Fitting a nanobody to the helical face of YozA

This site on YozA, a protein from Chloroflexota, poses a problem of mixed chemistry. Leucines and histidines on its helices offer surfaces to cover, but charged side chains lie among and around them, and these are costly to take out of water without a partner. The binder is a nanobody, numbered sequentially along its chain, as is the target.

Target sequence: MMVKEEVNPNLSFEDAERMATTFKGLADPTRLKILAVLLQGDACVSELAERVQISQSAVSHQLRLLRHLRFVSARREGQQIIYHIDDEHIEDLFMQAYAHGKHMESVAEER

Starting binder sequence: EVQLVESGGGLVQAGGSLRLSCVASGITIRTSVLAWYRQPPGNERDWVATIGDGDIDYADSVKGRFTVSRDNAKNTLYLQMNSLEPEDTATYYCWDYFAKIWGQGTLVTVSS

A model of the two together, with the target as the first chain:
Amino acid sequence: MMVKEEVNPNLSFEDAERMATTFKGLADPTRLKILAVLLQGDACVSELAERVQISQSAVSHQLRLLRHLRFVSARREGQQIIYHIDDEHIEDLFMQAYAHGKHMESVAEER
Amino acid sequence: EVQLVESGGGLVQAGGSLRLSCVASGITIRTSVLAWYRQPPGNERDWVATIGDGDIDYADSVKGRFTVSRDNAKNTLYLQMNSLEPEDTATYYCWDYFAKIWGQGTLVTVSS
């Protein structure tokens, strides 16, 4: 049985802005590819760069935003900085967007 | 038109201070995430600082010497640079992560 949180029918402008910022943070293919890797496990910059097939500087550039938005966090392990997704709500949003995208791909192929 | 325009660069002696401005038009900076980057002569752009809603992150090389702030009413981002060193010589750029635009840059030269 699912229990939904109540949404105020008069969504405040401040809440709408905060929500819009979250979606803007996700609205980039490179950032989504980085998050997809992190959903499979924690990683350092070099691992992310290899998996996403971009430079380490490009990964670091995107991680600056993701960390600032608190979608990801970093911890030091010895000489390495290890990144991980810091918010299960971001994981849920990613998975819903992914599932929706697969649904639409399936519909287009059946025509 | 969407623009970021940096200003305030110049020649300064080591130990000196400068304040850079980045004026935004066509976008509102209050709800965005902005950054300062710098490009030393002959090198790649290096991250300097990121500012969003409440939080500011700094590169280790500038922490304690540089301060980022913004004025939402003027739609302007600032970089206060103190205790400047010759290694701070670079073209400084502001960047808006959501609009995905760079400014044109302002040159800072720090002489020894």
């Amino acid at each position: 049985m699912m229990v939904k949180e109540e949404v105020n029918p008069n969504l405040s402008f401040e809440d709408a802005e905060r929500m819009a910022t979250t979606f803007k943070g996700l609205a980039d293919p490179t950032r989504l590819k980085i998050l997809a890797v992190l959903l499979q496990g924690d990683a350092c910059v070099s691992e992310l760069a290899e998996r996403v097939q971009i430079s380490q500087s490009a990964v670091s550039h995107q991680l600056r935003l993701l960390r600032h938005l608190r979608f990801v966090s970093a911890r030091r392990e010895g000489q390495q900085i290890i990144y991980h997704i810091d918010d299960e709500h971001i994981e849920d949003l990613f998975m819903q967007a992914y599932a929706h995208g697969k649904h639409m791909e399936s519909v287009a192929e059946e025509r | 038109e969407v623009q970021l325009v940096e200003s305030g660069g110049g020649l300064v002696q080591a130990g000196g201070s400068l304040r850079l401005s980045c004026v935004a038009s066509g976008i509102t900076i209050r709800t965005s995430v902005l950054a300062w980057y710098r490009q030393p002569p002959g090198n790649e752009r290096d991250w300097v600082a990121t500012i969003g809603d409440g939080d500011i992150d700094y590169a280790d090389s500038v922490k304690g010497r540089f301060t980022v702030s913004r004025d939402n009413a003027k739609n302007t981002l600032y970089l206060q640079m103190n205790s400047l060193e010759p290694e701070d010589t670079a073209t400084y750029y502001c960047w808006d992560y959501f609009a995905k635009i760079w400014g044109q840059g302002t040159l800072v030269t720090v002489s020894s």

The structures and the changes in binding described here are all predictions, and none has been measured.

At the start, the binder's Tyr37, Trp95, Tyr97 and Trp102 gather around the target's His61, while its Val33, Thr50, Gly52 and Asp57 meet the target's His68. Each mutant is compared with the parent sequence, meaning the best design so far.

Problem. Is Phe98 to Tyr, in the binder's CDR3 loop, bad news for binding?

Solution. Yes, binding is predicted to suffer. Phe98 lies against the target's Thr21 and Lys24. Tyrosine keeps that footing, reaches Leu65 and hydrogen-bonds to the Thr21 backbone, while the binder's Tyr97 loses its bond to the backbone of target His61. These contacts do not clearly explain the decline, though the added hydroxyl may be awkward to accommodate.

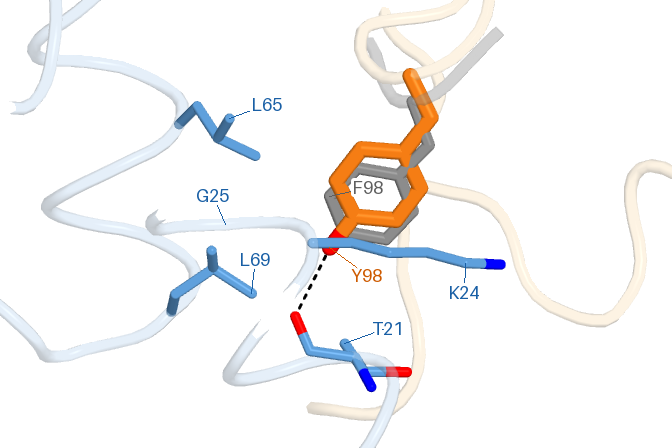
Phe98 to Tyr near Thr21, Lys24 and Leu65, with the old side chain gray, the new one orange and target residues blue. In every panel, a dashed line is a polar contact in that particular model; the text counts only contacts that most of the models share.

Problem. Does the Lys100 to Val mutant, also altered in CDR3, bind more poorly than the parent sequence?

Solution. Yes, its predicted binding is weaker. Lys100 forms a salt bridge with the target's Asp28, whereas short, uncharged valine finds no lasting partner. The binder's Phe98 gains contact with target Leu69, but its Val33 and Gly52 let go of His68. Losing the charge pair plausibly unsettles the wider interface.

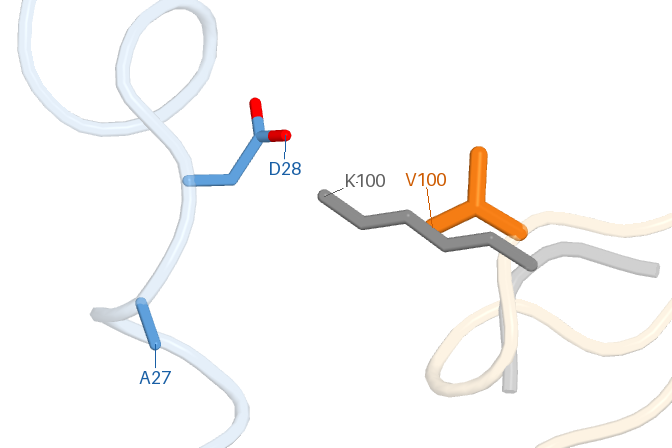
Lys100 to Val beside the target's Ala27 and Asp28.

Problem. Does Lys100 to Trp tend to improve or spoil binding?

Solution. It is predicted to spoil it badly. The salt bridge to target Asp28 is no longer possible, and the mutant yields no reliable bound structure, so its contacts cannot be read. With both a small and a large hydrophobic replacement faring worse, the position appears to need lysine's charge and flexible reach.

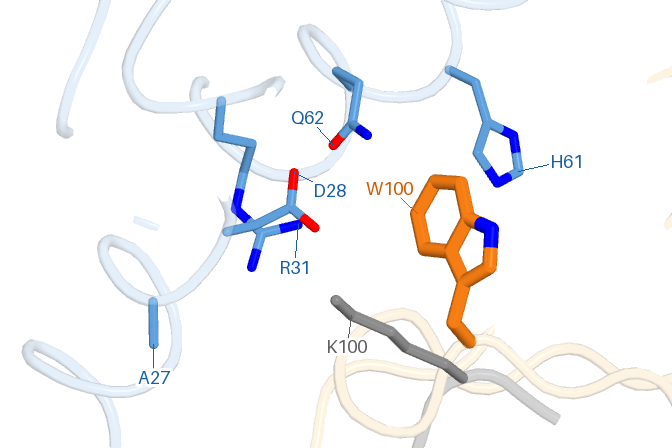
Lys100 to Trp with the target's Asp28, Arg31 and His61.

Problem. Should one worry that Asp55 to Trp, in CDR2, might harm binding?

Solution. Yes, binding is predicted to worsen. Asp55 pairs with the target's Arg70, and tryptophan gives that up to lean on His68. The binder's Asp57 also settles against His68, but Val33 and Gly52 lose their hold on it. The new ring seems a poor exchange for a salt bridge and the existing arrangement around that histidine.

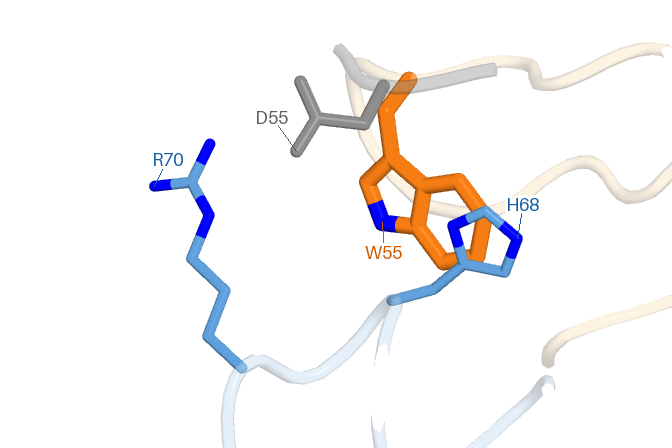
Asp55 to Trp beside the target's His68 and Arg70.

Problem. What consequence does Tyr97 to Gly, in CDR3, have for binding?

Solution. Computed binding becomes weaker. Tyr97 covers the target's His61 and Leu65 and hydrogen-bonds to the His61 backbone. Glycine offers only a backbone hydrogen bond to target Arg31. The binder's Phe98 picks up Gly25 and Leu69, while its Gly52 loses the bond to His68. The gains probably cannot replace the surface that the ring buried.

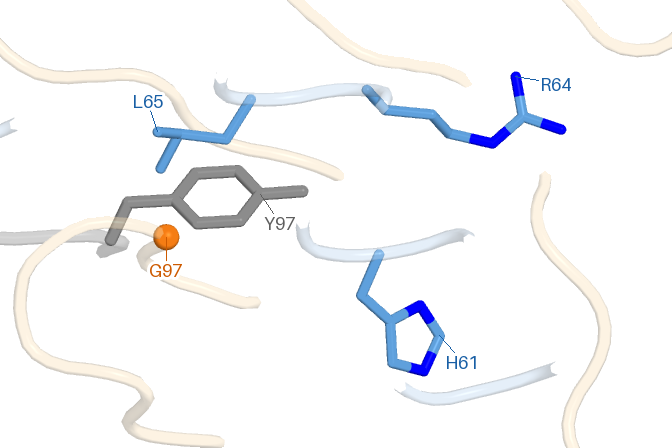
Tyr97 to Gly near the target's His61, Arg64 and Leu65.

Problem. Is Tyr97 to Asp bad news for binding?

Solution. Yes, the prediction is again unfavorable. Aspartate still touches the target's Leu65 and forms a salt bridge with Arg31, but it leaves His61, as does the binder's Trp102. Elsewhere the binder's Asp57 pairs with target Arg67, and Val33 and Phe98 reach Leu69. Even new salt bridges apparently do not make up for an aromatic ring over His61.

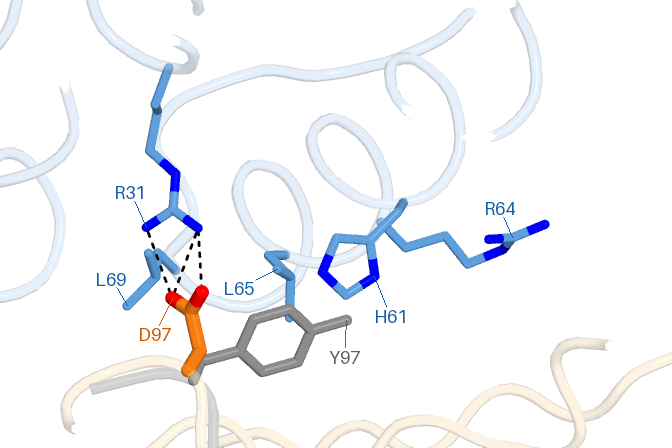
Tyr97 to Asp among the target's Arg31, His61 and Leu65.

Problem. Does the Arg30 to Ser mutant, altered in CDR1, bind more poorly than the parent sequence?

Solution. No, predicted binding is comparable. Arg30 makes a salt bridge with the target's Glu17, and serine holds no regular contact. The binder's Tyr97 also loses its bond to the backbone of target His61. Neither loss registers, perhaps in the first case because water can satisfy the separated charges nearly as well.

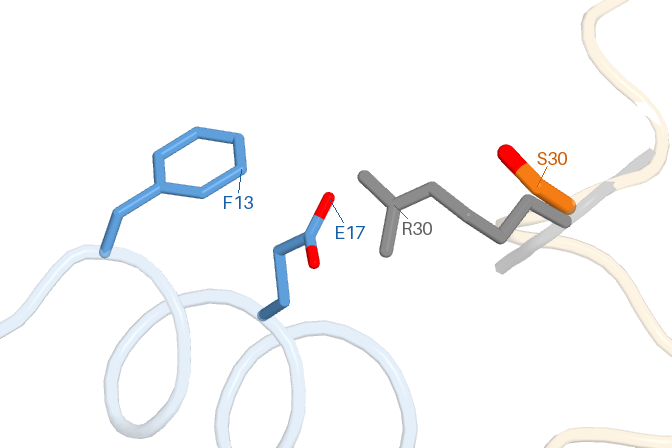
Arg30 to Ser near the target's Phe13 and Glu17.

Problem. Does Phe98 to Asn tend to improve or spoil binding?

Solution. It spoils predicted binding severely. The ring that lay on the target's Thr21 and Lys24 gives way to a small polar amide, and no trustworthy arrangement of the complex emerges. Together with the tyrosine mutant, this suggests that the position prefers a large, wholly nonpolar side chain.

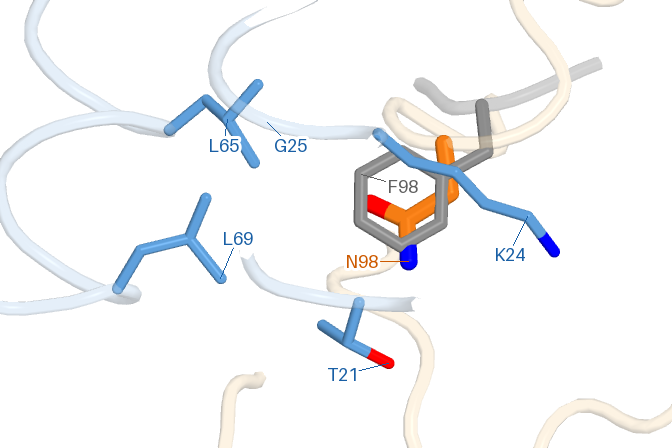
Phe98 to Asn near the target's Thr21, Lys24 and Leu65.

Problem. Should one worry that Arg30 to Lys might harm binding?

Solution. No, it seems to leave predicted binding alone. Lysine retains the positive charge but does not sustain the salt bridge to target Glu17, and the binder's Tyr97 again loses its bond to the His61 backbone. Since serine does about as well, the pairing with Glu17 looks dispensable.

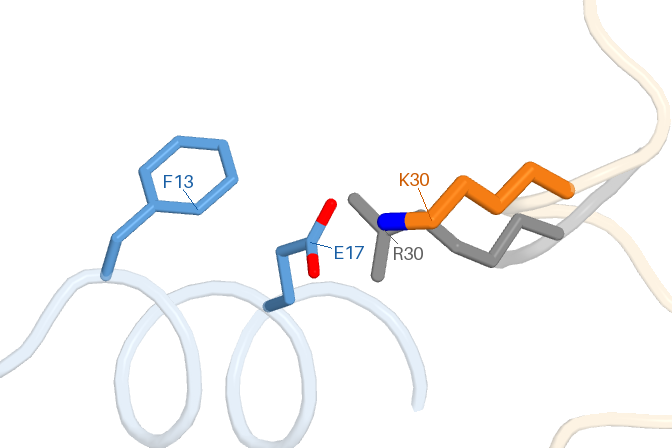
Arg30 to Lys near the target's Phe13 and Glu17.

Problem. What consequence does Tyr97 to Phe have for binding?

Solution. Binding is predicted to strengthen, and this mutant becomes the parent sequence. Phenylalanine stays on the target's His61 and Leu65, giving up only the hydrogen bond to the His61 backbone. A buried hydroxyl must repay the cost of leaving water, and this one may not have done so. The glycine and aspartate mutants likewise point to the ring as the useful part.

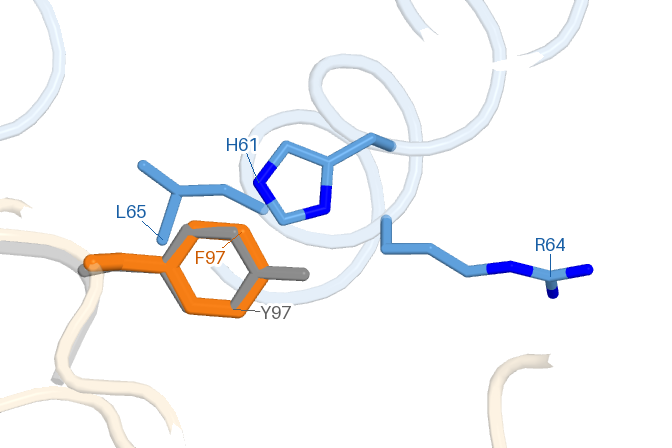
Tyr97 to Phe against the target's His61, Arg64 and Leu65.

Problem. Is Asp53 to Glu, in CDR2, bad news for binding?

Solution. No, the prediction is neutral, and Asp53 stays. Neither residue keeps in contact with the target. The substitution preserves the charge and adds one methylene group, which evidently brings no partner within reach.

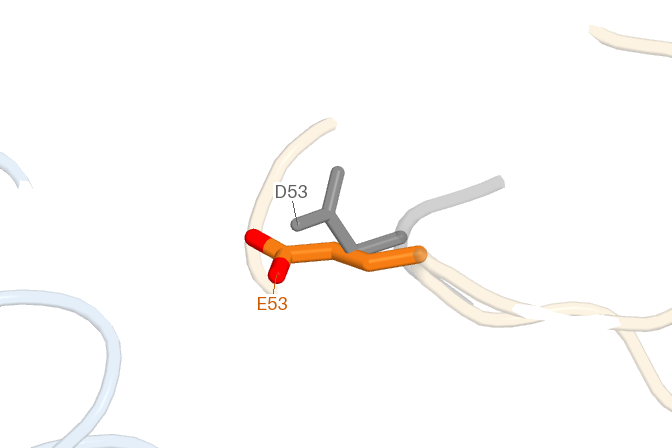
Asp53 to Glu, with no target residue near enough to be drawn.

Problem. Does the Trp95 to Thr mutant, altered in CDR3, bind more poorly than the parent sequence?

Solution. No, it is predicted to bind more strongly, and Thr95 is carried forward with Phe97. In the parent sequence, Trp95 rests on the target's His61 and hydrogen-bonds to it, whereas threonine only grazes it. The contacts alone do not explain the gain. One possibility is that a smaller residue relieves crowding among the aromatic rings around that histidine.

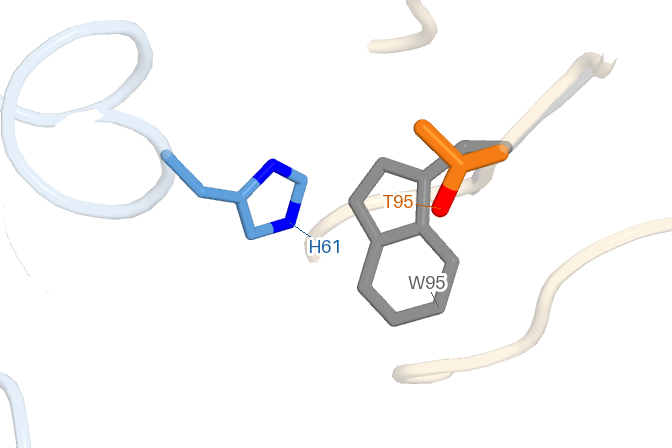
Trp95 to Thr beside the target's His61.

Problem. With Thr95 in place, does Asp53 to Glu tend to improve or spoil binding?

Solution. It is predicted to do neither. Both acids again lack a steady partner on the target, so the change at position 95 has not made the longer side chain useful. Aspartate is retained.

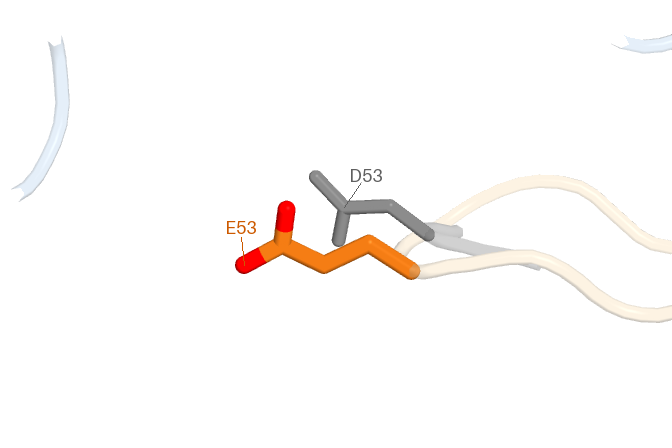
Asp53 to Glu in the Thr95 background, with no target residue close enough to show.

Problem. Should one worry that Phe97 to Trp might harm binding?

Solution. Yes, predicted binding falls sharply. Phe97 sits on the target's His61 and Leu65, but with tryptophan the complex cannot be modelled with confidence. The double ring may simply be too large. Across the residues tried here, the best fit appears to be a single ring with no polar group.

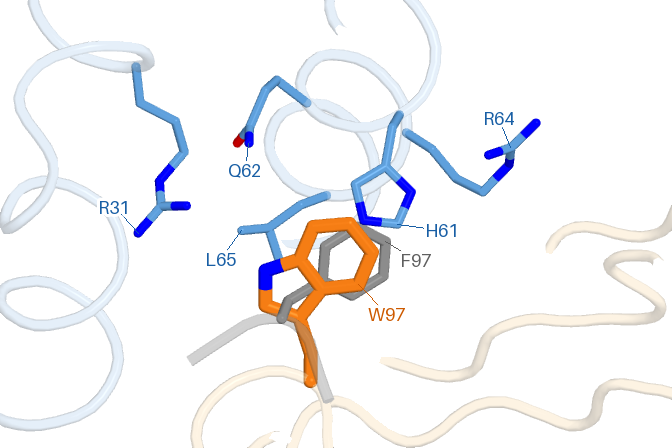
Phe97 to Trp among the target's Arg31, His61, Arg64 and Leu65.

Problem. What consequence does Gly52 to Gln, in CDR2, have for binding?

Solution. Binding is expected to weaken. Glutamine keeps glycine's backbone hydrogen bond to the target's His68 and adds a contact of its own there. The binder's Asp55 also touches His68 and bonds to it through its backbone, but Val33 loses contact with it. A side chain at position 52 may displace a better fit around the histidine.

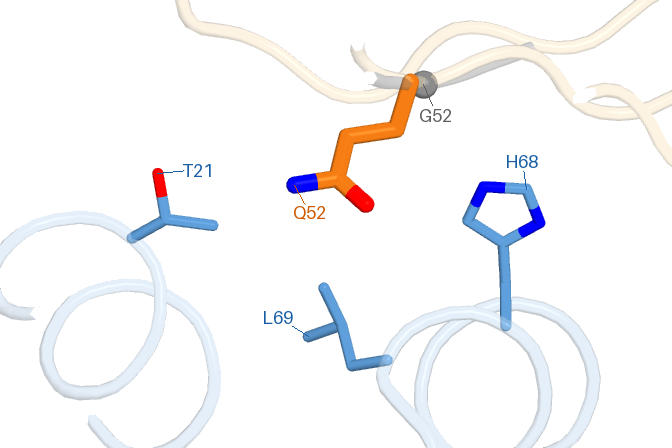
Gly52 to Gln near the target's Thr21, His68 and Leu69.

Problem. Is Ile51 to Tyr, also in CDR2, bad news for binding?

Solution. No, it is good news: predicted binding rises, and the substitution is kept. Isoleucine and tyrosine both merely brush the target's His68. The difference appears at the binder's Asp53, which now lies against target Thr21 and Leu69. The benefit is therefore probably indirect, with tyrosine shifting how the loop sits.

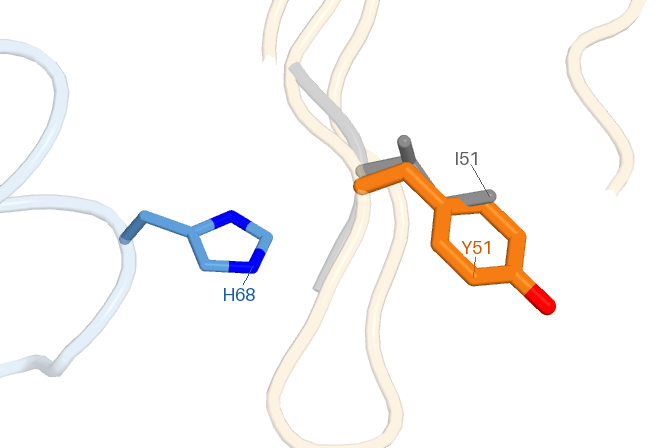
Ile51 to Tyr near the target's His68.

The best design overall combines Tyr97 to Phe, Trp95 to Thr and Ile51 to Tyr. It is predicted to bind far better than the starting nanobody, and its interface is modelled with confidence.

Final binder sequence: EVQLVESGGGLVQAGGSLRLSCVASGITIRTSVLAWYRQPPGNERDWVATYGDGDIDYADSVKGRFTVSRDNAKNTLYLQMNSLEPEDTATYYCTDFFAKIWGQGTLVTVSS

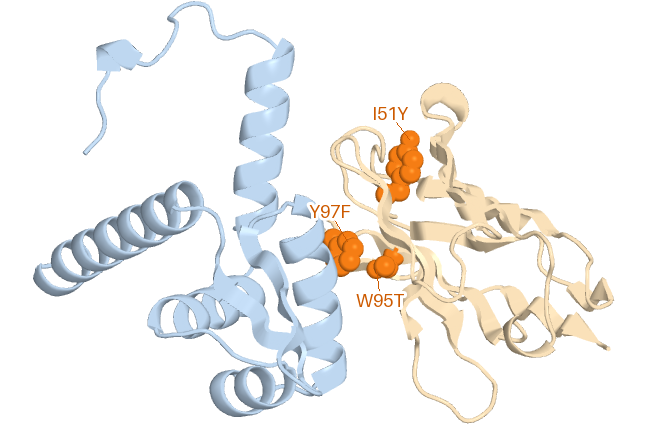
The whole final complex, with the target pale blue, the binder pale orange and the side chains that differ from the start as orange spheres.

For this target, the predictions favor a nonpolar center of carefully limited size. Binder positions 97 and 98 do best as phenylalanine, the first over the target's His61 and Leu65, the second over Thr21, Lys24 and Leu65. Tyrosine and smaller polar residues fare worse at both, as do glycine and tryptophan at 97. Threonine is preferred to tryptophan at 95. The binder's Tyr37 and Trp102 on target His61, and Trp47 on Arg64, complete this region, though their individual worth is untested.

Around the target's His68, the predictions favor glycine at binder position 52 and tyrosine at 51, with Val33, Thr50 and Asp57 in contact. Every mutant seen to part Val33 from His68 fares worse. The binder's Lys100 and Asp55 are best left to pair with target Asp28 and Arg70, whereas position 30 tolerates losing its salt bridge and position 53 accepts either acid in the backgrounds tried. The things to avoid are hydrophobic replacements for Lys100 or Asp55, added bulk at 52 or 97, and the assumption that an extra hydrogen bond or salt bridge must improve predicted binding.